The target was nitrogen regulatory protein P-II.

Target sequence: MKLVTAVLPPHRVPDVMRALQSFGVRGVTVTEVQGYTPKRVRVEIYRGAEYRVDLSPRLRLDVLTLDFDAADLVRVIRAAGARGTGGGVVWVTPVEEVVRIRTRERGPDAV

Starting nanobody, numbered sequentially along the chain: DVQLQASGGGSVQAGGSLRLSCVASQNVSSFLLIGWYRQVPGSQRERVALIIDDRPSYAGSVEGRFTISRDNAKNSIYLQMNNLKPEDSAVYYCRAFDGDNYWGQGTQVTVSS

Structure prediction before any mutation:
């Protein structure tokens, strides 16, 4: 099995989620994260000192999928995500074992 | 509202070929994904072949035997099905997605031994 992960600007996530739902994914995990963007640096003042702030809010989407579907999910996410500004990245990680907690189903049956 | 009309189903012996057509009421290149699903009674619909981000994608069970294509001038997509097997017997549906989902009526494919 594979884990398909995308890190996107928050404003792109609704369209990507709709595309994932249309493709037929059964679940998406969403995590709030901070992204480093060197060319987008702000200066903030804290206790009289200047700091360069180069983190921006992002959302991380994680989708467990069959090996067979992973490349297609990457294309769905890229195509839906590219319809806006702000960029993003998607990658694929192999997953050795998946177990559904409630039923103890394993691998493809757990998803 | 998008309309999809599937056709080209029929009966064929194993090893035979069929070509399915789906005509859309709008430009087929405007969809994020468009292609074919199939369903055997009592089962969920399964993906067969899609065009996603301008590239074809196939289910493993049909790769090398089926070819999806599109003709933008005719607002159509096609599924060329070669070396058909009894396991390919199903109702075939075309589907498009542009932010909303659209499904055509099914066309029956029957492959006899």
């Amino acid at each position: 099995m594979k884990l398909v992960t995308a890190v996107l600007p928050p404003h792109r996530v609704p369209d990507v989620m709709r595309a994932l739902q249309s493709f037929g994914v059964r679940g998406v995990t969403v995590t709030e994260v901070q992204g480093y963007t060197p060319k987008r640096v702000r200066v903030e003042i804290y206790r009289g000192a200047e700091y360069r702030v180069d983190l921006s809010p992002r959302l991380r989407l994680d989708v467990l999928t069959l090996d067979f579907d992973a490349a297609d999910l990457v294309r769905v996410i890229r195509a839906a995500g590219a319809r806006g500004t702000g960029g993003g990245v998607v990658w694929v990680t192999p997953v050795e074992e998946v177990v559904r907690i409630r039923t103890r189903e394993r691998g493809p049956d757990a998803v | 509202d998008v309309q999809l009309q599937a056709s080209g189903g029929g009966s064929v012996q194993a090893g035979g070929s069929l070509r399915l057509s789906c005509v859309a009421s709008q430009n087929v290149s405007s969809f994020l994904l468009i292609g074919w699903y199939r369903q055997v009674p009592g089962s969920q619909r399964e993906r067969v072949a899609l065009i996603i981000d301008d590239r074809p994608s196939y289910a493993g069970s049909v790769e090398g035997r089926f070819t999806i294509s599109r003709d933008n001038a005719k607002n159509s997509i096609y599924l060329q099905m070669n070396n058909l097997k009894p396991e390919d017997s199903a109702v075939y549906y075309c589907r498009a997605f542009d932010g909303d989902n659209y499904w055509g009526q099914g066309t029956q494919v029957t492959v006899s031994s």

Every structure and binding outcome described here was computed by a model, and none was measured in an experiment.

The first trial made the substitution D100S in the binder's CDR3, and predicted binding was about unchanged from the starting design. Neither the aspartate nor the serine kept a steady contact with the target, which suggests that the negative charge contributed little. The starting design remained the incumbent, the best design so far and the one on which the next trial was built.

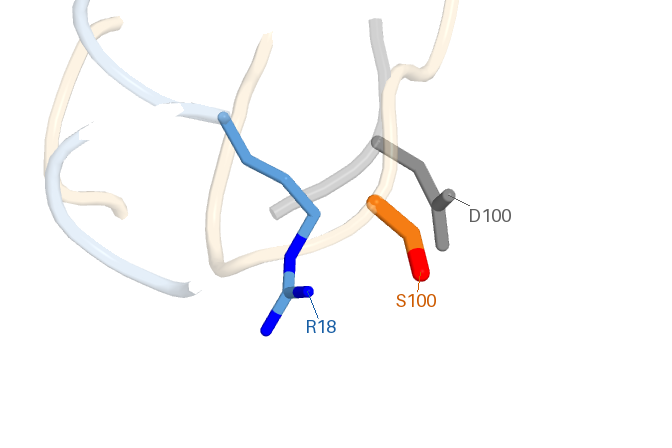
Binder substitution D100S with target R18, showing the old side chain in gray, the new one in orange and the target residue in blue. Dashes in these pictures mark polar contacts in a single prediction; the text counts only contacts that most of the models share.

Given L32Y in CDR1, the binder was expected to bind much as before. The leucine had rested against target A79, A80 and R83, and the tyrosine met the same residues. Its larger ring and hydroxyl group were accommodated but found no new partner, so the incumbent kept its leucine.

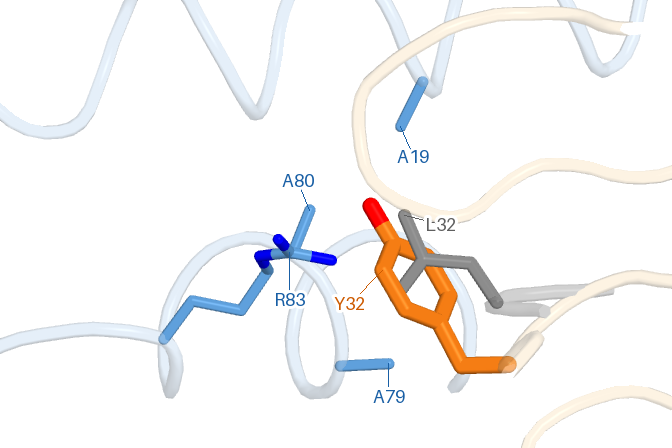
Binder substitution L32Y with target A19, A79, A80 and R83.

S57Y, in CDR2, was predicted to reduce affinity. The serine had formed a hydrogen bond with target D72, whereas the tyrosine variant could not be placed reliably on the target. Both side chains carry a hydroxyl, but tyrosine holds it much farther from the backbone, probably too far for a bond that suited serine. The substitution was dropped.

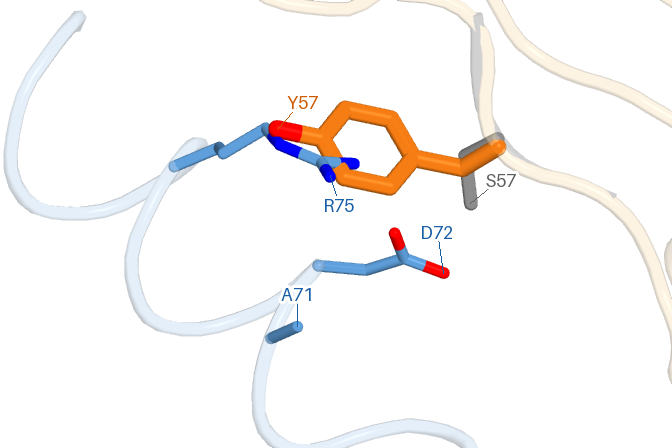
Binder substitution S57Y, overlaid on the earlier design's pose, with target A71, D72 and R75.

The joint effect of D53K and S57Q, both in CDR2, on modelled binding was negative. Binder D53 had made a salt bridge with target R78 and lain against A79, while binder S57 had bonded to target D72. The variant's position was uncertain. A lysine could turn the attraction to the arginine into repulsion, and a glutamine could overreach the aspartate, but the trial did not separate these possibilities. Neither change was kept.

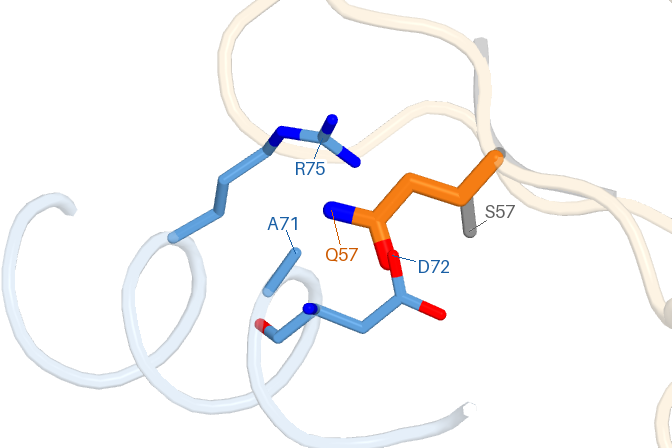
Binder substitution S57Q, overlaid on the earlier design's pose, with target A71, D72 and R75.

F97W, in CDR3, amounted to a downgrade in predicted binding. The phenylalanine had covered target R18, A19 and S22, neighbors on one face of a helix. With tryptophan, no dependable binding arrangement emerged. The small alanine probably left room for a single ring between its neighbors, and a fused double ring may have exceeded that space. F97 stayed.

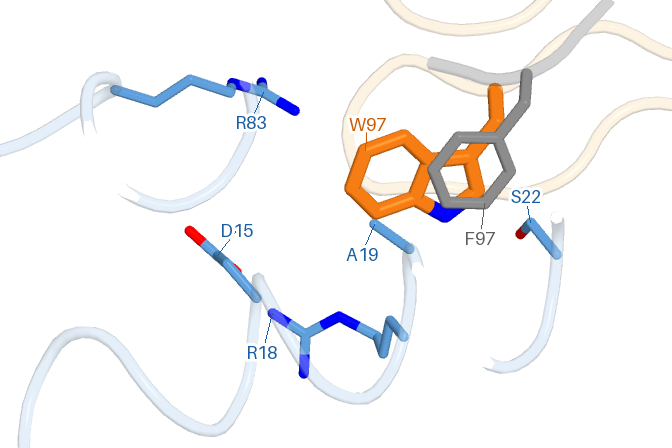
Binder substitution F97W with target D15, R18, A19, S22 and R83.

Carrying D53W and R55K in CDR2, the binder was predicted to bind worse than the incumbent. Binder R55 had only grazed target R75, while binder D53 had paired with target R78. The variant was too uncertainly placed for new contacts to be read. Both trials at position 53 had removed the acid, making the lost salt bridge a plausible cause, although each included a second substitution. The pair was discarded.

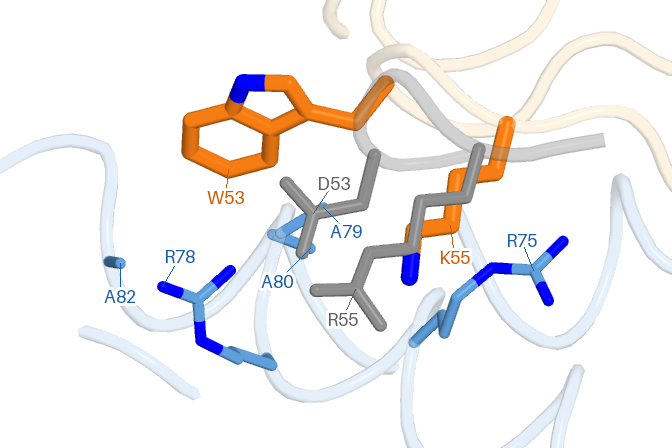
Binder substitutions D53W and R55K with target R75, R78, A79, A80 and A82.

Next came P56I in CDR2, a computed regression from the incumbent. The proline had made only glancing contact with target R75, yet the isoleucine variant lacked a convincing pose. So faint a contact does not explain the result. Proline restricts the backbone, and it may have helped position its neighbors in the binder, including S57. It was retained.

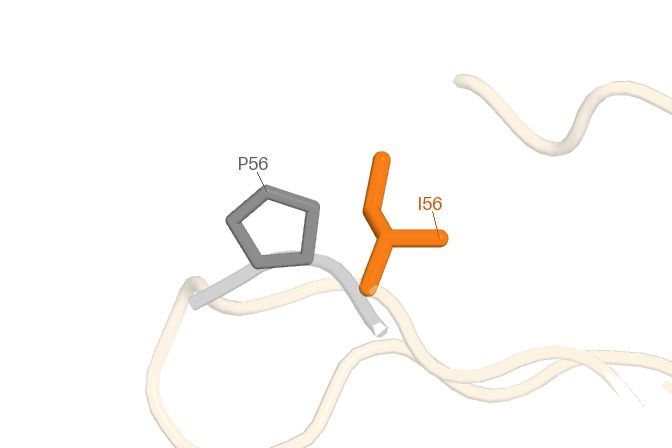
Binder substitution P56I, with no target residue near enough to be drawn.

With L50R in CDR2, the binder was expected to bind less well. The leucine had packed against target F23, and the arginine left the complex poorly defined. Burying a charged group costs favorable interactions with water, which probably made arginine a poor replacement in this nonpolar contact, even with target D69 and D72 in the vicinity. The incumbent stood.

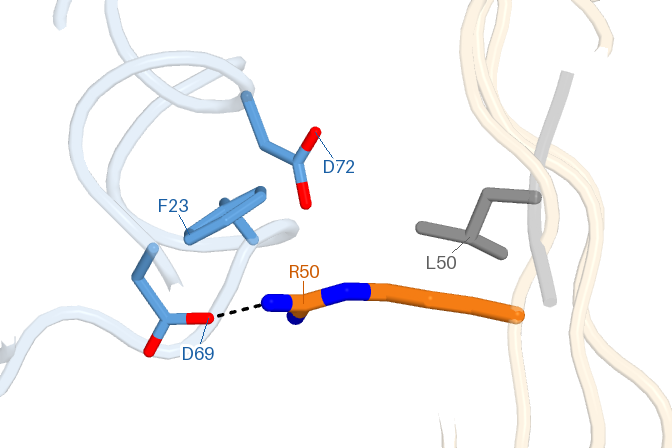
Binder substitution L50R with target F23, D69 and D72.

L32V, in CDR1, was predicted to enhance affinity. Valine touched target A79, A80 and R83 just as leucine had, and elsewhere the salt bridge from binder framework residue R47 to target D72 disappeared. These contacts offer no clear reason for the gain. Valine is shorter and less flexible than leucine or tyrosine, so it may have settled against the alanines at less cost. The L32V design became the incumbent.

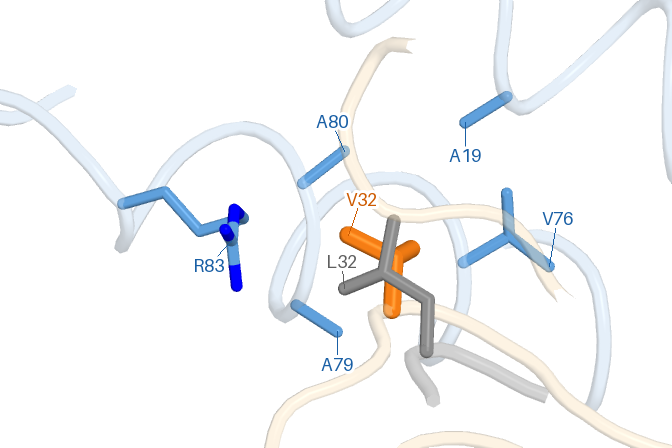
Binder substitution L32V with target A19, V76, A79, A80 and R83.

The effect of G99N, in CDR3, on predicted binding was positive. The asparagine preserved the backbone hydrogen bond that glycine had made to target R18. Elsewhere, binder I52 gained contact with target D72, while hydrogen bonds were lost between binder Y37 and the backbone of target S22, and between the backbone of binder D98 and target R83. This mixed exchange leaves the cause unclear, though replacing a flexible glycine may have steadied the loop. G99N was carried forward with L32V.

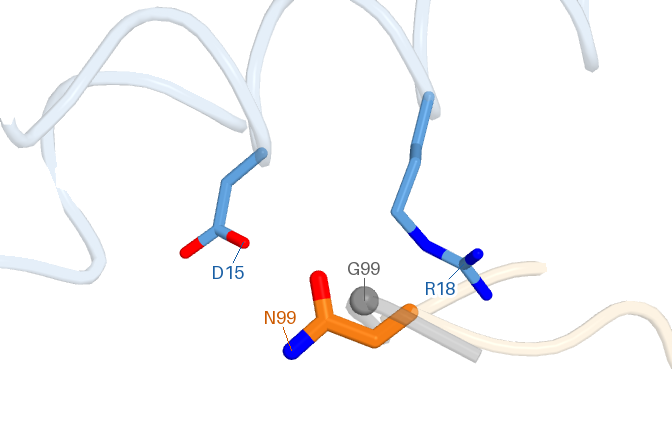
Binder substitution G99N with target D15 and R18.

L33N in CDR1 and S57R in CDR2 together were a large downgrade to modelled binding. Binder L33 had lightly brushed target F23, binder S57 had bonded to target D72, and the variant had no trustworthy placement. Asparagine may have been too polar beside the aromatic ring, and arginine too long despite a charge that complements aspartate. Every larger residue tried at position 57 had accompanied a setback, though only tyrosine was tested alone. Both substitutions were left behind.

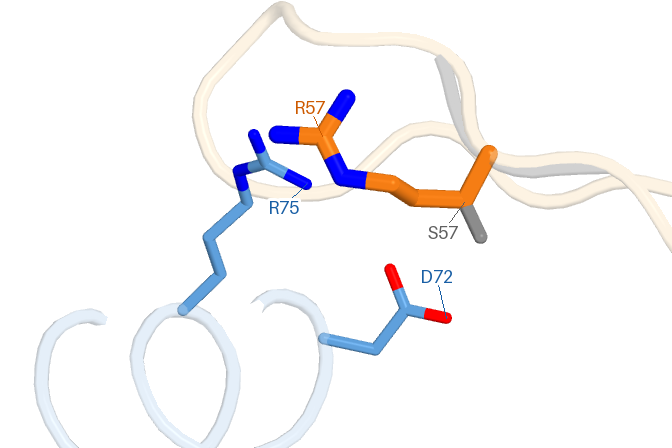
Binder substitution S57R, overlaid on the earlier design's pose, with target D72 and R75.

Carrying P56R in CDR2, the binder was predicted to bind far worse than the incumbent. Neither the proline nor the arginine held a persistent contact with the target, so direct interactions did not account for the drop. A nonpolar and a charged replacement had now both fared poorly, which fits the idea that proline supported the binder's own shape. P56 stayed.

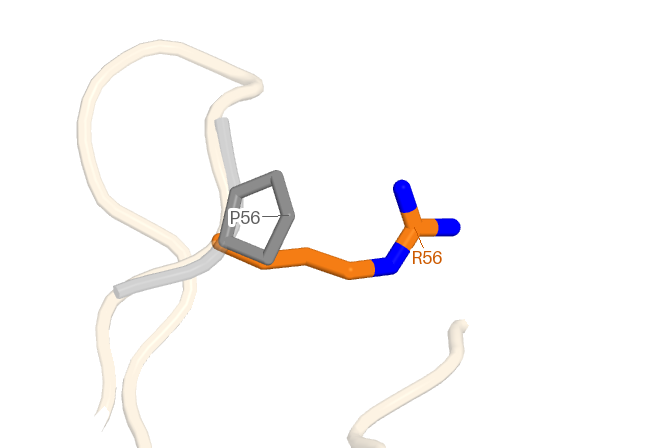
Binder substitution P56R, with no target residue within drawing distance.

The next trial, I52Q in CDR2, was a steep regression in computed binding. The isoleucine had nestled among target F23, D72, R75 and V76, whereas the glutamine variant found no well-defined position. Phenylalanine, valine and the carbon stems of charged side chains can form a largely nonpolar surface, which probably offered an amide little in return for shedding water. The incumbent was unchanged.

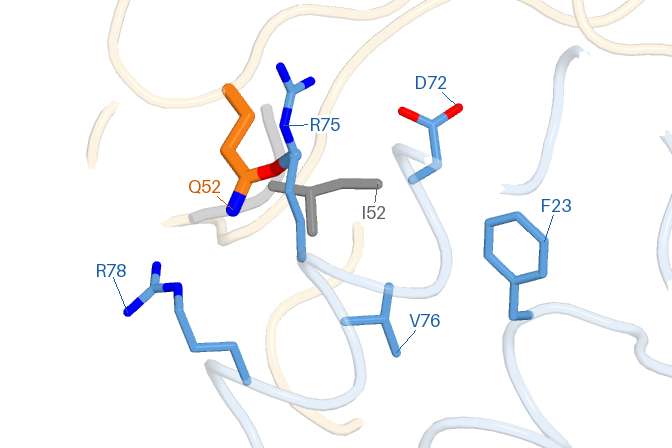
Binder substitution I52Q with target F23, D72, R75, V76 and R78.

Given S30G and L33F in CDR1, the binder was expected to bind better. Glycine kept the backbone hydrogen bond to target R83, an interaction that needs no side chain. Where leucine had scarcely reached target F23, phenylalanine lay against both S22 and F23. Binder V32 also gained contact with target V76, and binder N99 added a hydrogen bond to target D15 and packing against R18. Binder R95 lost its bond to the side chain of target S22.

The new ring plausibly filled an underused space, but the glycine could also have let the loop adjust, so neither substitution can take sole credit. Both joined the incumbent.

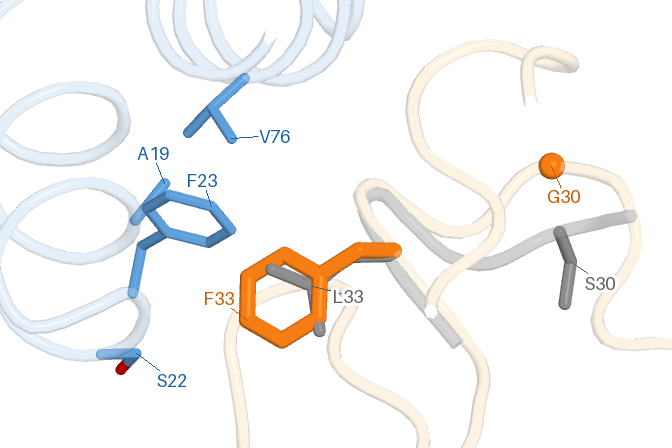
Binder substitutions L33F and S30G with target A19, S22, F23 and V76.

The combined effect of I52F in CDR2 and N99L in CDR3 on predicted binding was strongly negative. Binder I52 had fitted against target F23, D72, R75 and V76, and binder N99 had hydrogen-bonded to target D15 and R18. The variant could not be positioned with any certainty. The ring may have crowded the first site, and leucine's side chain cannot make hydrogen bonds at the second. Either could have been responsible, and neither was kept.

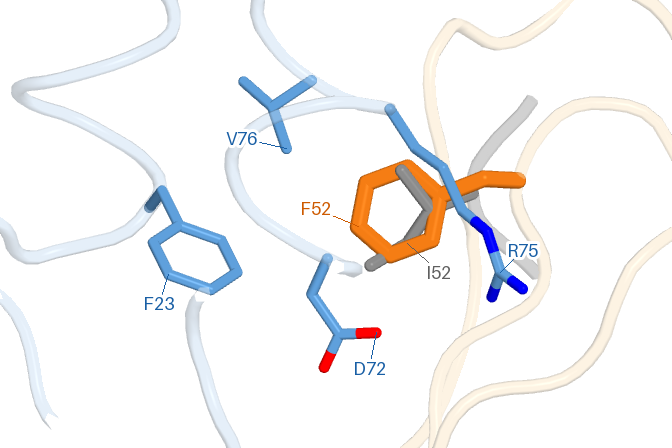
Binder substitution I52F with target F23, D72, R75 and V76.

I52L, in CDR2, counted as a downgrade to modelled binding. Leucine reached the same target residues, F23, D72, R75 and V76, and even added a backbone hydrogen bond to R75, so the contacts alone do not explain the loss. The two side chains differ only in where they branch, suggesting that exact shape mattered here as well as hydrophobicity. The isoleucine was retained.

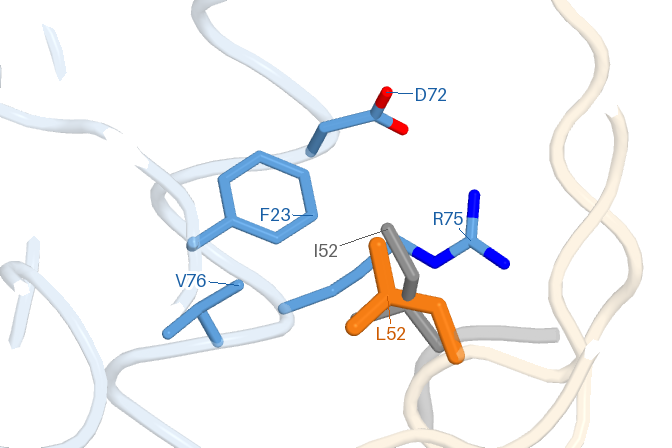
Binder substitution I52L with target F23, D72, R75 and V76.

Carrying I52K in CDR2, the binder was predicted to bind much worse than the incumbent. The isoleucine's contacts gave way to a complex with no reliable arrangement. Lysine might in principle have paired with target D72, but it would also have brought a positive charge near target R75 and the nonpolar F23 and V76, probably at a greater cost. It was not adopted.

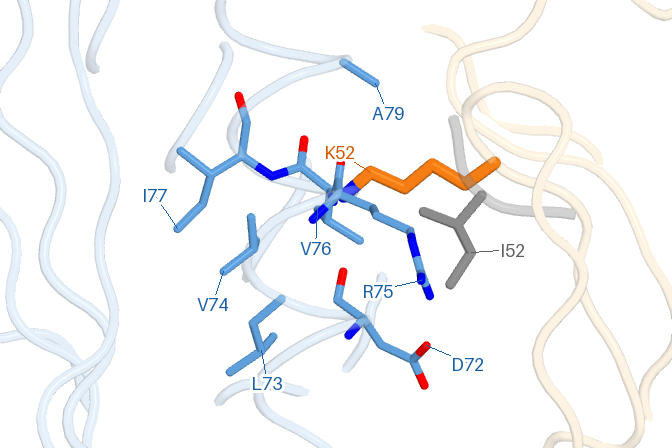
Binder substitution I52K, overlaid on the earlier design's pose, with target D72, L73, V74, R75, V76, I77 and A79.

The best design overall carried S30G, L32V, L33F and G99N. It was predicted to bind far better than the starting nanobody, and its interface was modelled with confidence.

Final sequence: DVQLQASGGGSVQAGGSLRLSCVASQNVSGFVFIGWYRQVPGSQRERVALIIDDRPSYAGSVEGRFTISRDNAKNSIYLQMNNLKPEDSAVYYCRAFDNDNYWGQGTQVTVSS

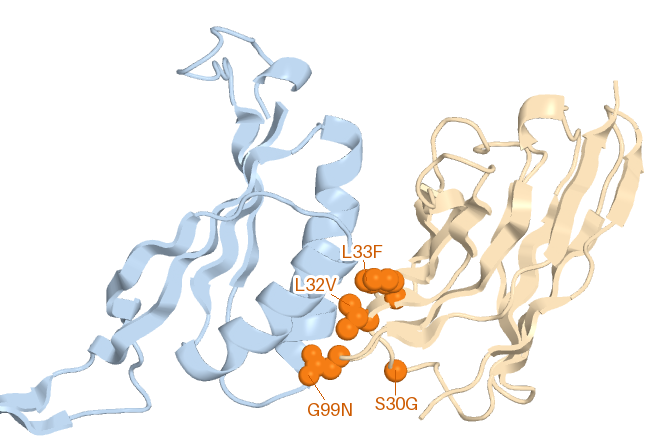
The whole final complex, with the target in pale blue, the binder in pale orange and the side chains that differ from the start as orange spheres.

Against this target, the predictions favored a closely fitted nonpolar center. Binder F33, L50 and I52, together with framework R47, gathered around target F23. Binder V32 covered target V76, A79 and A80, and binder F97 lay across target R18, A19 and S22. The preferred side chains were a compact valine at 32, leucine over arginine at 50, isoleucine over every alternative tried at 52, and phenylalanine over tryptophan at 97. Phenylalanine at 33 was favored in company with glycine at 30.

Around that center, the favored design matched the target's polar groups. Binder D53 formed a salt bridge with target R78. Binder S57 bonded to target D72, which in the final model again formed a salt bridge with binder R47. Binder N99 bonded to target D15 and R18, binder R95 and N101 to target S22, and the backbone of binder G30 to target R83. This pattern suggests keeping an acid at 53, a small hydrogen-bond donor at 57 and an amide at 99.

The predictions disfavored positive charge at binder positions 50 and 52, a polar or differently branched side chain at 52, extra bulk at 57 or 97, and replacement of P56, even though that proline hardly met the target.